Side-chain replacements in a minibinder against a Tamlana carrageenivorans secretion protein

The surface that the binder covers on this secretion protein from Tamlana carrageenivorans is built mostly of strands, with adjoining loops and a stretch of helix, and it mixes hydrophobic and charged side chains.

Target sequence: MKNIIKNAKKGILLLALTVTIVSFANENSFYNVSVVANKTTLTINHVKEGNLLSLKNALGQVIASETIKTTGKYTREFDLSFLSNGNYMFEVDKGLEINEIPFSIKSGEALFNKNEEKVIYKPFIRVSADMVFVSKLAIDGEPLDIEILFTPKNSMNSTVVVSEKIKNKDKIERAYQLSSARPGEYQVILHTAGRRFEKKI

Starting minibinder, 86 residues: MKVTVKVSNDKASPSDDNPFGFIATAYDENDEELPDALVYVLNPDEETLAVYVKLPKLGVKLPGEVPLEEVEEDGDEVEIVFELDD

In silico complex, binder last:
Amino acid sequence: MKNIIKNAKKGILLLALTVTIVSFANENSFYNVSVVANKTTLTINHVKEGNLLSLKNALGQVIASETIKTTGKYTREFDLSFLSNGNYMFEVDKGLEINEIPFSIKSGEALFNKNEEKVIYKPFIRVSADMVFVSKLAIDGEPLDIEILFTPKNSMNSTVVVSEKIKNKDKIERAYQLSSARPGEYQVILHTAGRRFEKKI
Amino acid sequence: MKVTVKVSNDKASPSDDNPFGFIATAYDENDEELPDALVYVLNPDEETLAVYVKLPKLGVKLPGEVPLEEVEEDGDEVEIVFELDD
């Protein structure tokens, strides 16, 4: 009797579980930089072990990359004097977001402008059975373009089966049901913030 | 300062703009709702919910993650606690 009542009440009560404690310093910027004698000291806040730091040129080509081995703050000194004059970017892939740290080299000197830092919230593609789920946090007003292509088996030609452009939303969530009537391959293609994200199904 | 986010599964309320059916609400240290907090729940993969809290008055964005299994069934609820400095 007592156990039956407990189970019935337990089934009615929502069980609240504390899963994760996440703590952030109340900072306006995710990085700090100091340039002294052509040495650049870069500090990146709120990193986790496994995050990827990349240095890219203006064409988006990766010049160097490093997997971050610490959680919390990452600090490293760079000699950027080897770089030709031009525009560059440090990029931190934090899993759920990408932090962009643009800078330029002028007369051998690295110049950083904090007003040009940017956070890109990554869109995500999840597949479950014949359903495709697309999600993106768009709190900075960043639009999302969604395309789904179907390529029949033994064909080089693809057909667009979904084309949607979403803007002016704080959160984007979409679910698409894919046909299995013909053998073939689906490809989901997302464009946002000048970046392409894709998944073959 | 502590912010608690309660995430619940409400599969009875899916819509075209919320096909996943998750609802999230932020609370202060006194268990009072933070009406100016913007809380977003996204489902990036088969194992994880991404939970984002934006506190516009403080200029703070708080990313968090919850195992999907903690809110897998209709009516399930999970809490995420964010601790802010100062």

All structures and outcomes here are computed rather than measured, so real binding may differ. Each candidate is made from the parent, the best design so far, and compared with it. Residues belong to the binder unless marked as the target's.

1. Problem: Rate F20I+N43Q as positive, negative or null for predicted affinity. Solution: Strongly positive, most likely. The starting design has no reliably modelled position on the target, whereas this candidate settles into one. Both replacements sit in loops: Q43 rests against target R126, and I20 just grazes the same arginine. Glutamine's extra methylene may supply useful reach, but the credit cannot be divided between the two changes. This candidate becomes the parent.

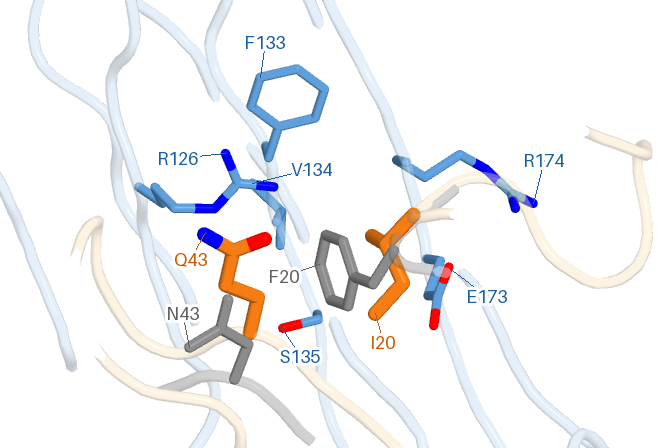
F20I+N43Q near target R126, F133, S135, E173 and R174, with old side chains gray, new ones orange and target residues blue. The close-ups each come from a single predicted structure, whose polar contacts are dashed; a bond that most other predictions lack is treated as absent in the text.

2. Problem: After Y40F+P63Q+E83A, does predicted binding go down? Solution: Yes, it goes down. In strand 3, F40 keeps the tyrosine's packing against target L137, I139, D170 and K171, but without a hydroxyl it loses the hydrogen bond to target D170. Positions 63 and 83, in strands 5 and 6, make only marginal contact before and after. The missing bond is a plausible cost, apparently not repaid by contacts gained as the binder shifts. The parent stays.

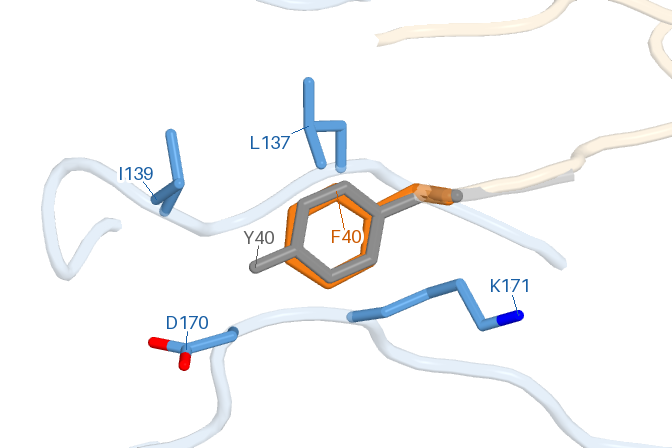
Y40F among target L137, I139, D170 and K171.

3. Problem: Does G59L+E79H+F82R+D85E hurt modelled binding? Solution: Yes, it is predicted to hurt. Loop residue 59 trades a faint contact with target E27 for equally faint ones with target S23, F24 and A25. In strand 6, R82 gains packing against target I21, while positions 79 and 85 still have no lasting partner. The binder docks differently, and these contacts do not explain the loss. Nothing is carried forward.

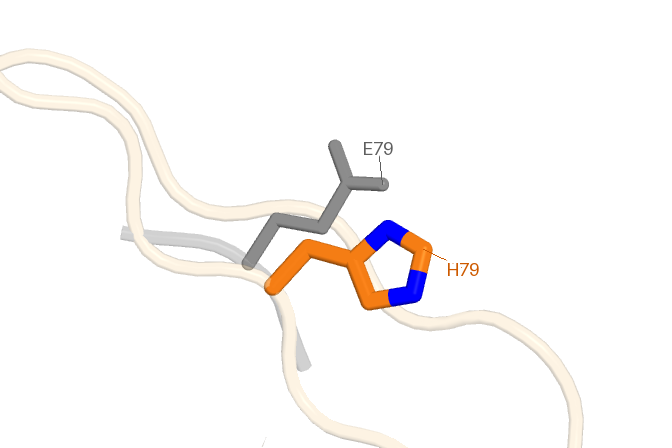
E79H, with the old binder laid onto the new pose and no target residue near enough to draw.

4. Problem: If we make L42Q+E65M+E77G+F82H, do we lose predicted affinity? Solution: Yes, it falls sharply, and the binder can no longer be placed with confidence. In the parent, L42 of strand 3 nestles among target F124, S135, K136 and K171, E65 of strand 5 leans on target L96, and E77 and F82 make no steady contact. A polar amide probably suits the leucine's niche poorly, though any of the four replacements could contribute. The parent is retained.

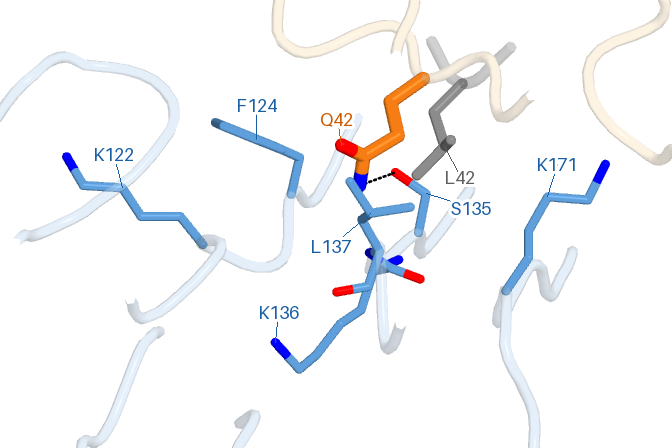
L42Q with target K122, F124, S135, K136, L137 and K171.

5. Problem: Does E83H strengthen predicted binding? Solution: No, it stays about the same. In strand 6, the glutamate only brushes target V22, whereas the histidine lies against target F24. The binder also shifts, bringing L42 onto target L137. Pairing two rings is reasonable chemistry, but added contacts need not add up to a better design. The parent keeps E83.

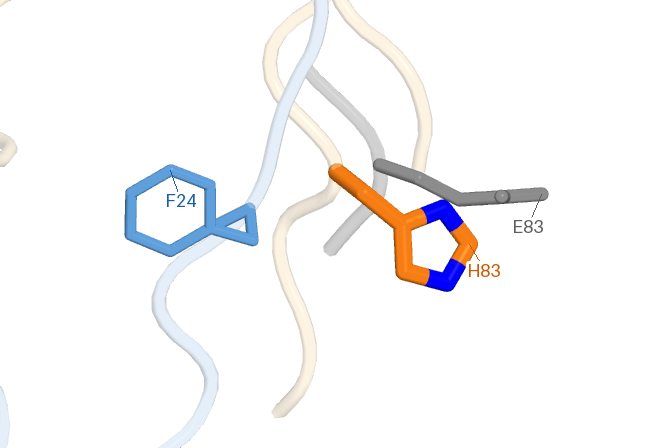
E83H beside target F24, with the old binder laid onto the new pose.

6. Problem: Rate V41N+E65R+F82M as positive, negative or null for predicted affinity. Solution: Strongly negative, most likely, with no dependable docking left. The parent's V41 makes a backbone hydrogen bond to target K171, E65 contacts target L96, and F82 has no regular partner. Asparagine favors strands less than valine does and may unsettle strand 3. However, both candidates that lose their docking also replace E65, so the cause remains open. The parent stands.

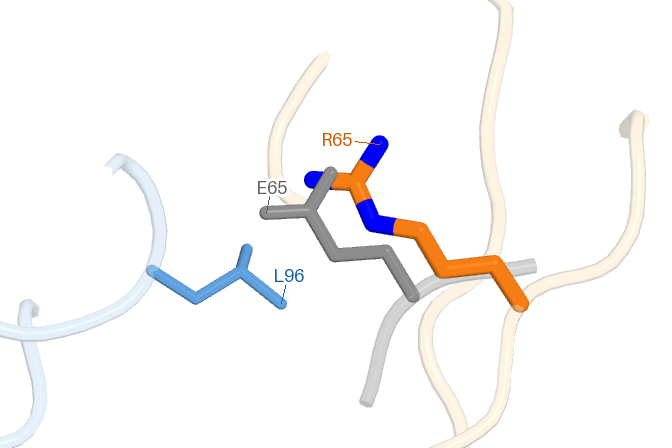
E65R next to target L96.

7. Problem: After P63I, does predicted binding go down? Solution: No, it goes up instead. The proline in strand 5 scarcely reaches target E97, while isoleucine packs against target F24. As the binder shifts, D17 forms salt bridges with target K169 and R174, and P19 meets target R174, although E65 leaves target L96. Isoleucine probably helps by being both hydrophobic and well suited to a strand, a combination that the glutamine of candidate 2 lacks. P63I joins the parent.

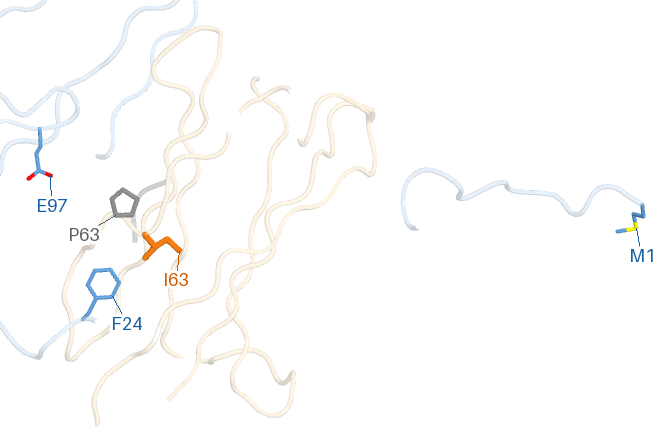
P63I with target M1, F24 and E97.

8. Problem: Does P44V+E77Q+F82V hurt modelled binding? Solution: Yes, it is expected to hurt. Loop residue 44 keeps target L96 but loses target F124. In strand 6, the smaller V82 gives up the phenylalanine's packing with target F24, and position 77 loses a light touch on target L13. The backbone bond from V41 to target K171 also goes. Reduced aromatic contact may explain the decline, even though Q43 picks up target F124. The parent is unchanged.

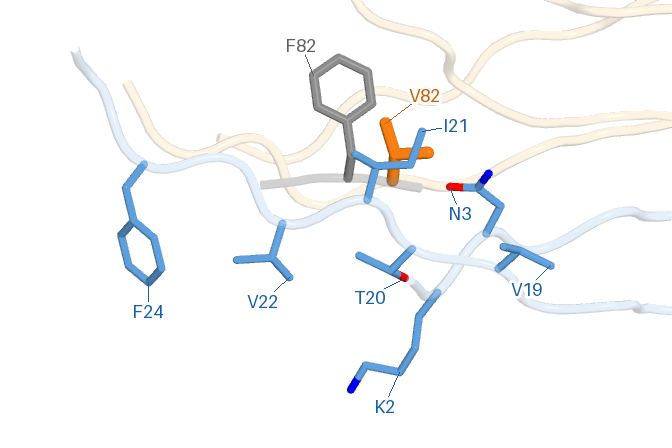
F82V near target V19, T20, I21, V22 and F24.

9. Problem: If we make P19E+Q43P+K61P, do we lose predicted affinity? Solution: Yes, it falls a long way. All three sit in loops. P19 lies against target E173, R174 and A175, but E19 holds none of them, perhaps because target E173 repels it. P43 cannot make the glutamine's hydrogen bond to target R126, and residue 61 moves from target F24 to target Y121. The D17 salt bridges vanish too. No single replacement can be blamed, and the parent stays.

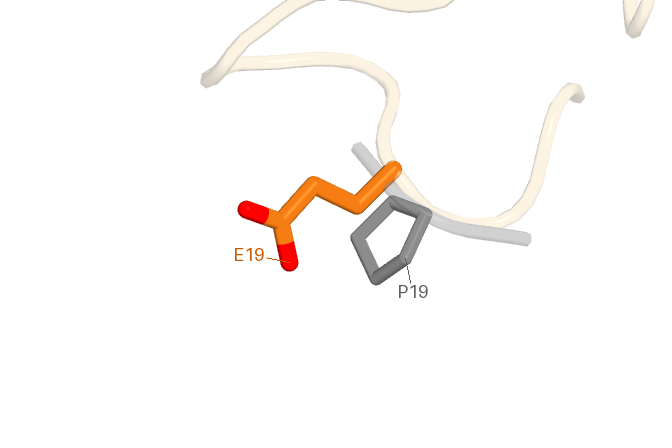
P19E, with the old binder superimposed on the new pose and no target residue within drawing range.

10. Problem: Does V60H strengthen predicted binding? Solution: No, it gets much weaker. This loop valine packs against target Y121 and I139. Histidine instead makes a backbone hydrogen bond to target Y121 and contacts target L137, while the shifted binder loses the D17 salt bridges and the contact of P19 with target R174. The larger, more polar ring probably fits this hydrophobic patch poorly, disturbing contacts well beyond its own. The parent keeps V60.

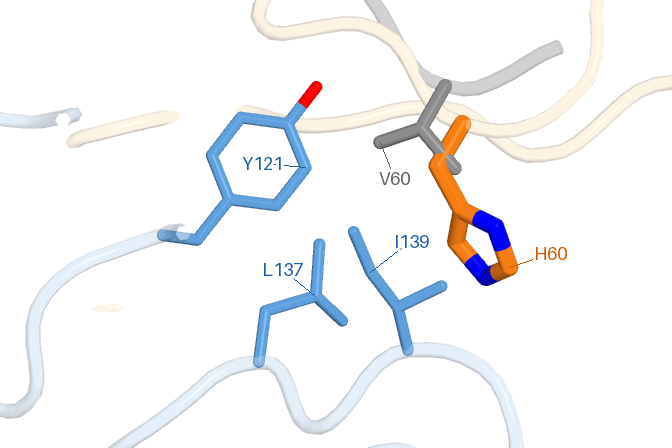
V60H with target Y121, L137 and I139.

11. Problem: Rate D45N+L62I as positive, negative or null for predicted affinity. Solution: Negative, most likely. Loop residue 45 skims target R126 in either form. In strand 5, L62 rests on target L96, but I62 only grazes target F24. Other residues take up target L96, while D17 and P19 lose target R174. Moving the side-chain branch closer to the backbone may alter the fit, although D45N is not ruled out. Neither replacement is kept.

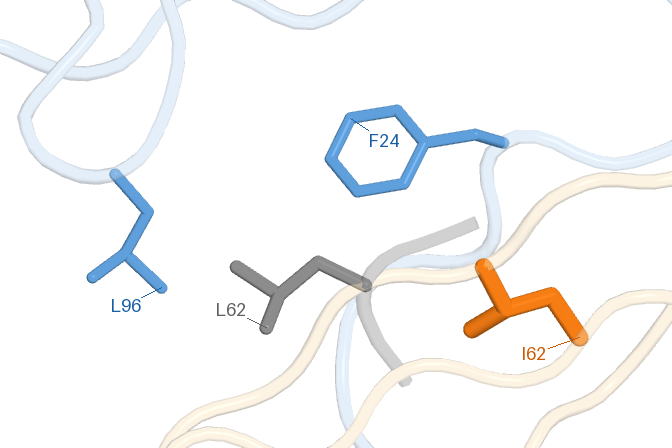
L62I with target F24 and L96.

12. Problem: After P19L+K57D+V66L, does predicted binding go down? Solution: No, it rises. L19 still packs against target E173 and R174 and adds a backbone hydrogen bond to target E173, possibly because leucine has the backbone NH that proline lacks. In strand 5, the longer L66 reaches target I21, where valine had no steady contact. Loop residue 57 gives up a faint contact with target N26. The gains seem to outweigh lost polar links, including the hydrogen bond from Q43 to target R126. All three replacements enter the parent.

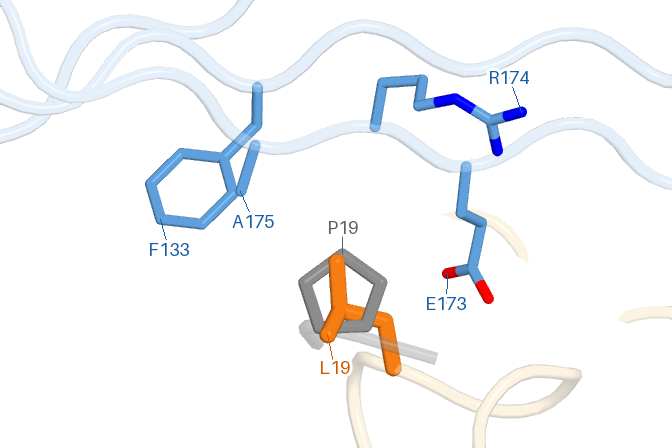
P19L beside target F133, E173, R174 and A175.

13. Problem: Does K61P+V78A+D85E hurt modelled binding? Solution: No, it is predicted to help. Loop residue 61 exchanges a hydrogen bond to the backbone of target E27 for packing against target Y121 and I139, hydrophobic partners that suit a proline ring. This seems the likeliest benefit, since A78 in strand 6 loosens its hold on target V19 and E85 sits near the like charge of target E27. K61P and D85E each appeared in a losing candidate, so a group's result need not apply to each member. This becomes the parent.

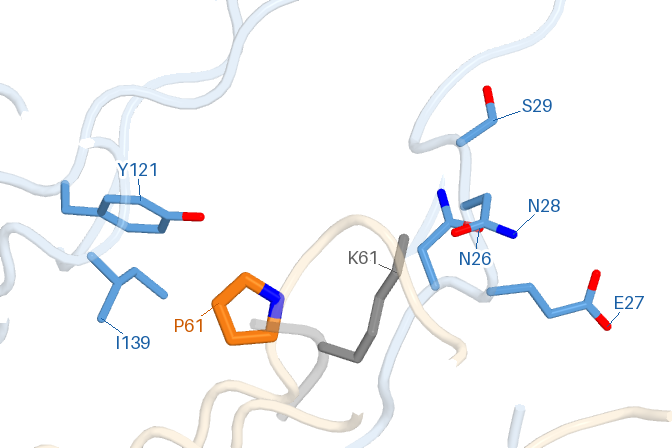
K61P with target N26, E27, N28, Y121 and I139.

14. Problem: If we make V5A+P14I+G59K+E69A, do we lose predicted affinity? Solution: No, we gain it. Position 5 in strand 1 and loop positions 14 and 69 have no lasting target contact either way. K59 loses the glycine's backbone hydrogen bond to target N28 and only brushes target N28 and E117. Elsewhere, L62 packs against target F24 and E83 pairs with that residue's backbone, while E70 and V81 lose contacts. The replaced residues' own contacts do not explain the gain. All four are carried forward.

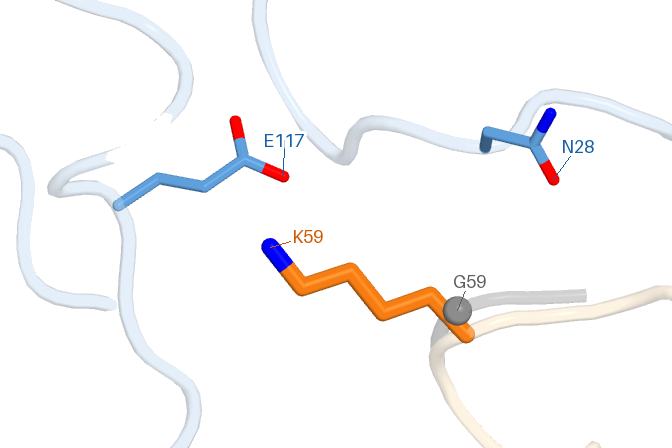
G59K near target N28 and E117.

15. Problem: Does P44V+Y52I strengthen predicted binding? Solution: No, it gets far weaker. Residue 44 leaves target F124 for target L96, while residue 52 in strand 4 contacts target L137 in both forms. As the binder shifts, L42 also loses target F124, and E46 loses target R126. The echo of candidate 8 suggests that P44 helps seat this loop, though P44V is not tested alone. The parent remains.

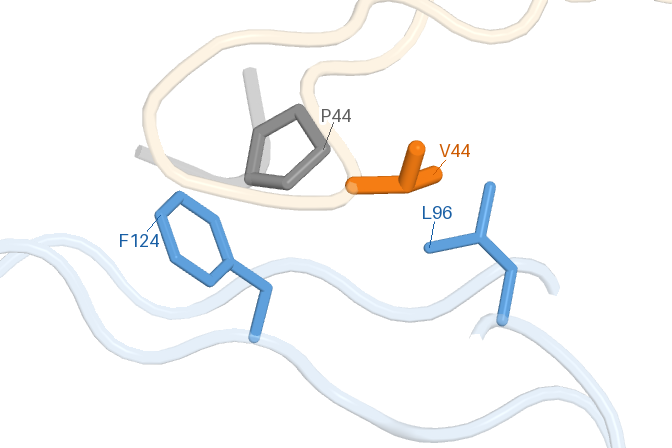
P44V with target L96 and F124.

16. Problem: Rate L42I+Y52W+E79L as positive, negative or null for predicted affinity. Solution: Strongly negative, most likely. I42 retains target F124 and S135 but loses target K136, L137 and K171. The bulkier W52 adds target Y121. In strand 6, residue 79 moves its packing from target L15 to T18 and its backbone pairing from target T20 to V19 and I21. A poorly filled niche, crowding or a slipped strand could each be responsible. These replacements are dropped.

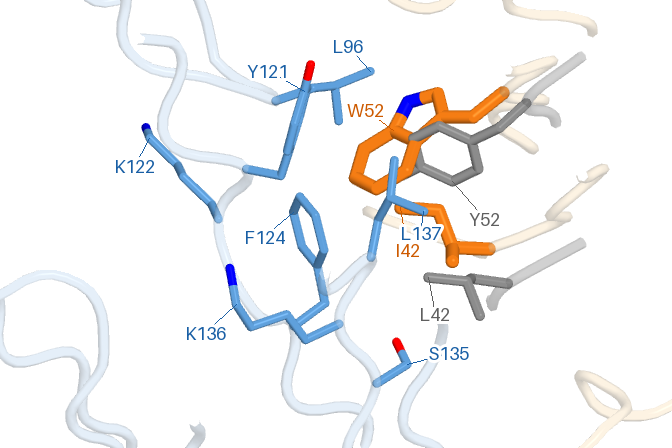
L42I+Y52W among target Y121, F124, S135, K136 and L137.

The best design overall is candidate 14, which carries V5A+P14I+P19L+F20I+N43Q+K57D+G59K+K61P+P63I+V66L+E69A+V78A+D85E. It has a confidently modelled interface and is predicted to bind far better than the start.

Final sequence: MKVTAKVSNDKASISDDNLIGFIATAYDENDEELPDALVYVLQPDEETLAVYVKLPDLKVPLIGELPLAEVEEDGDEAEIVFELED

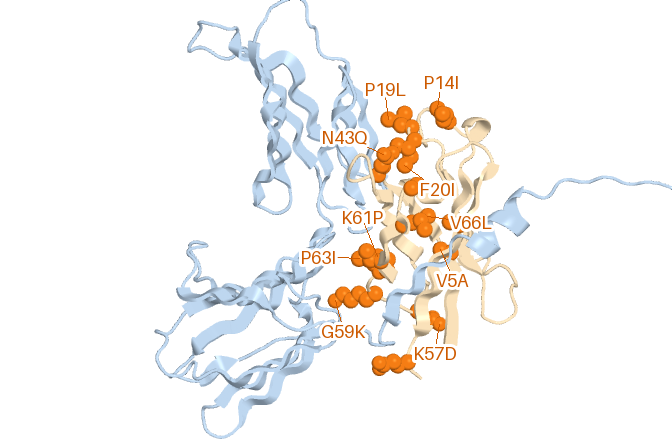
The whole final complex, with the target pale blue, the binder pale orange and side chains that differ from the start as orange spheres.

The predictions favor a binder that covers the target's F124, L137 and I139 with closely fitting side chains: tyrosine at 40, whose hydroxyl also bonds to target D170, leucine at 42 and proline at 44, with Y52 alongside. Compact nonpolar residues at 60 and 61 suit target V119, Y121 and I139, and aliphatic ones at 62 and 63 suit target F24 and L96. Around these, glutamine at 43 meets target R126, leucine at 19 meets target E173 and R174, and residues 79, 81, 83 and 85 pair through their backbones with target T20, V22 and F24.

The clearest evidence on single replacements favors isoleucine over proline at 63 and valine over histidine at 60. Less directly, the predictions argue against removing the hydroxyl at 40, putting a polar residue at 41 or 42, introducing beta-branching at 42, 44 or 62, and placing glutamate at 19 or proline at 43.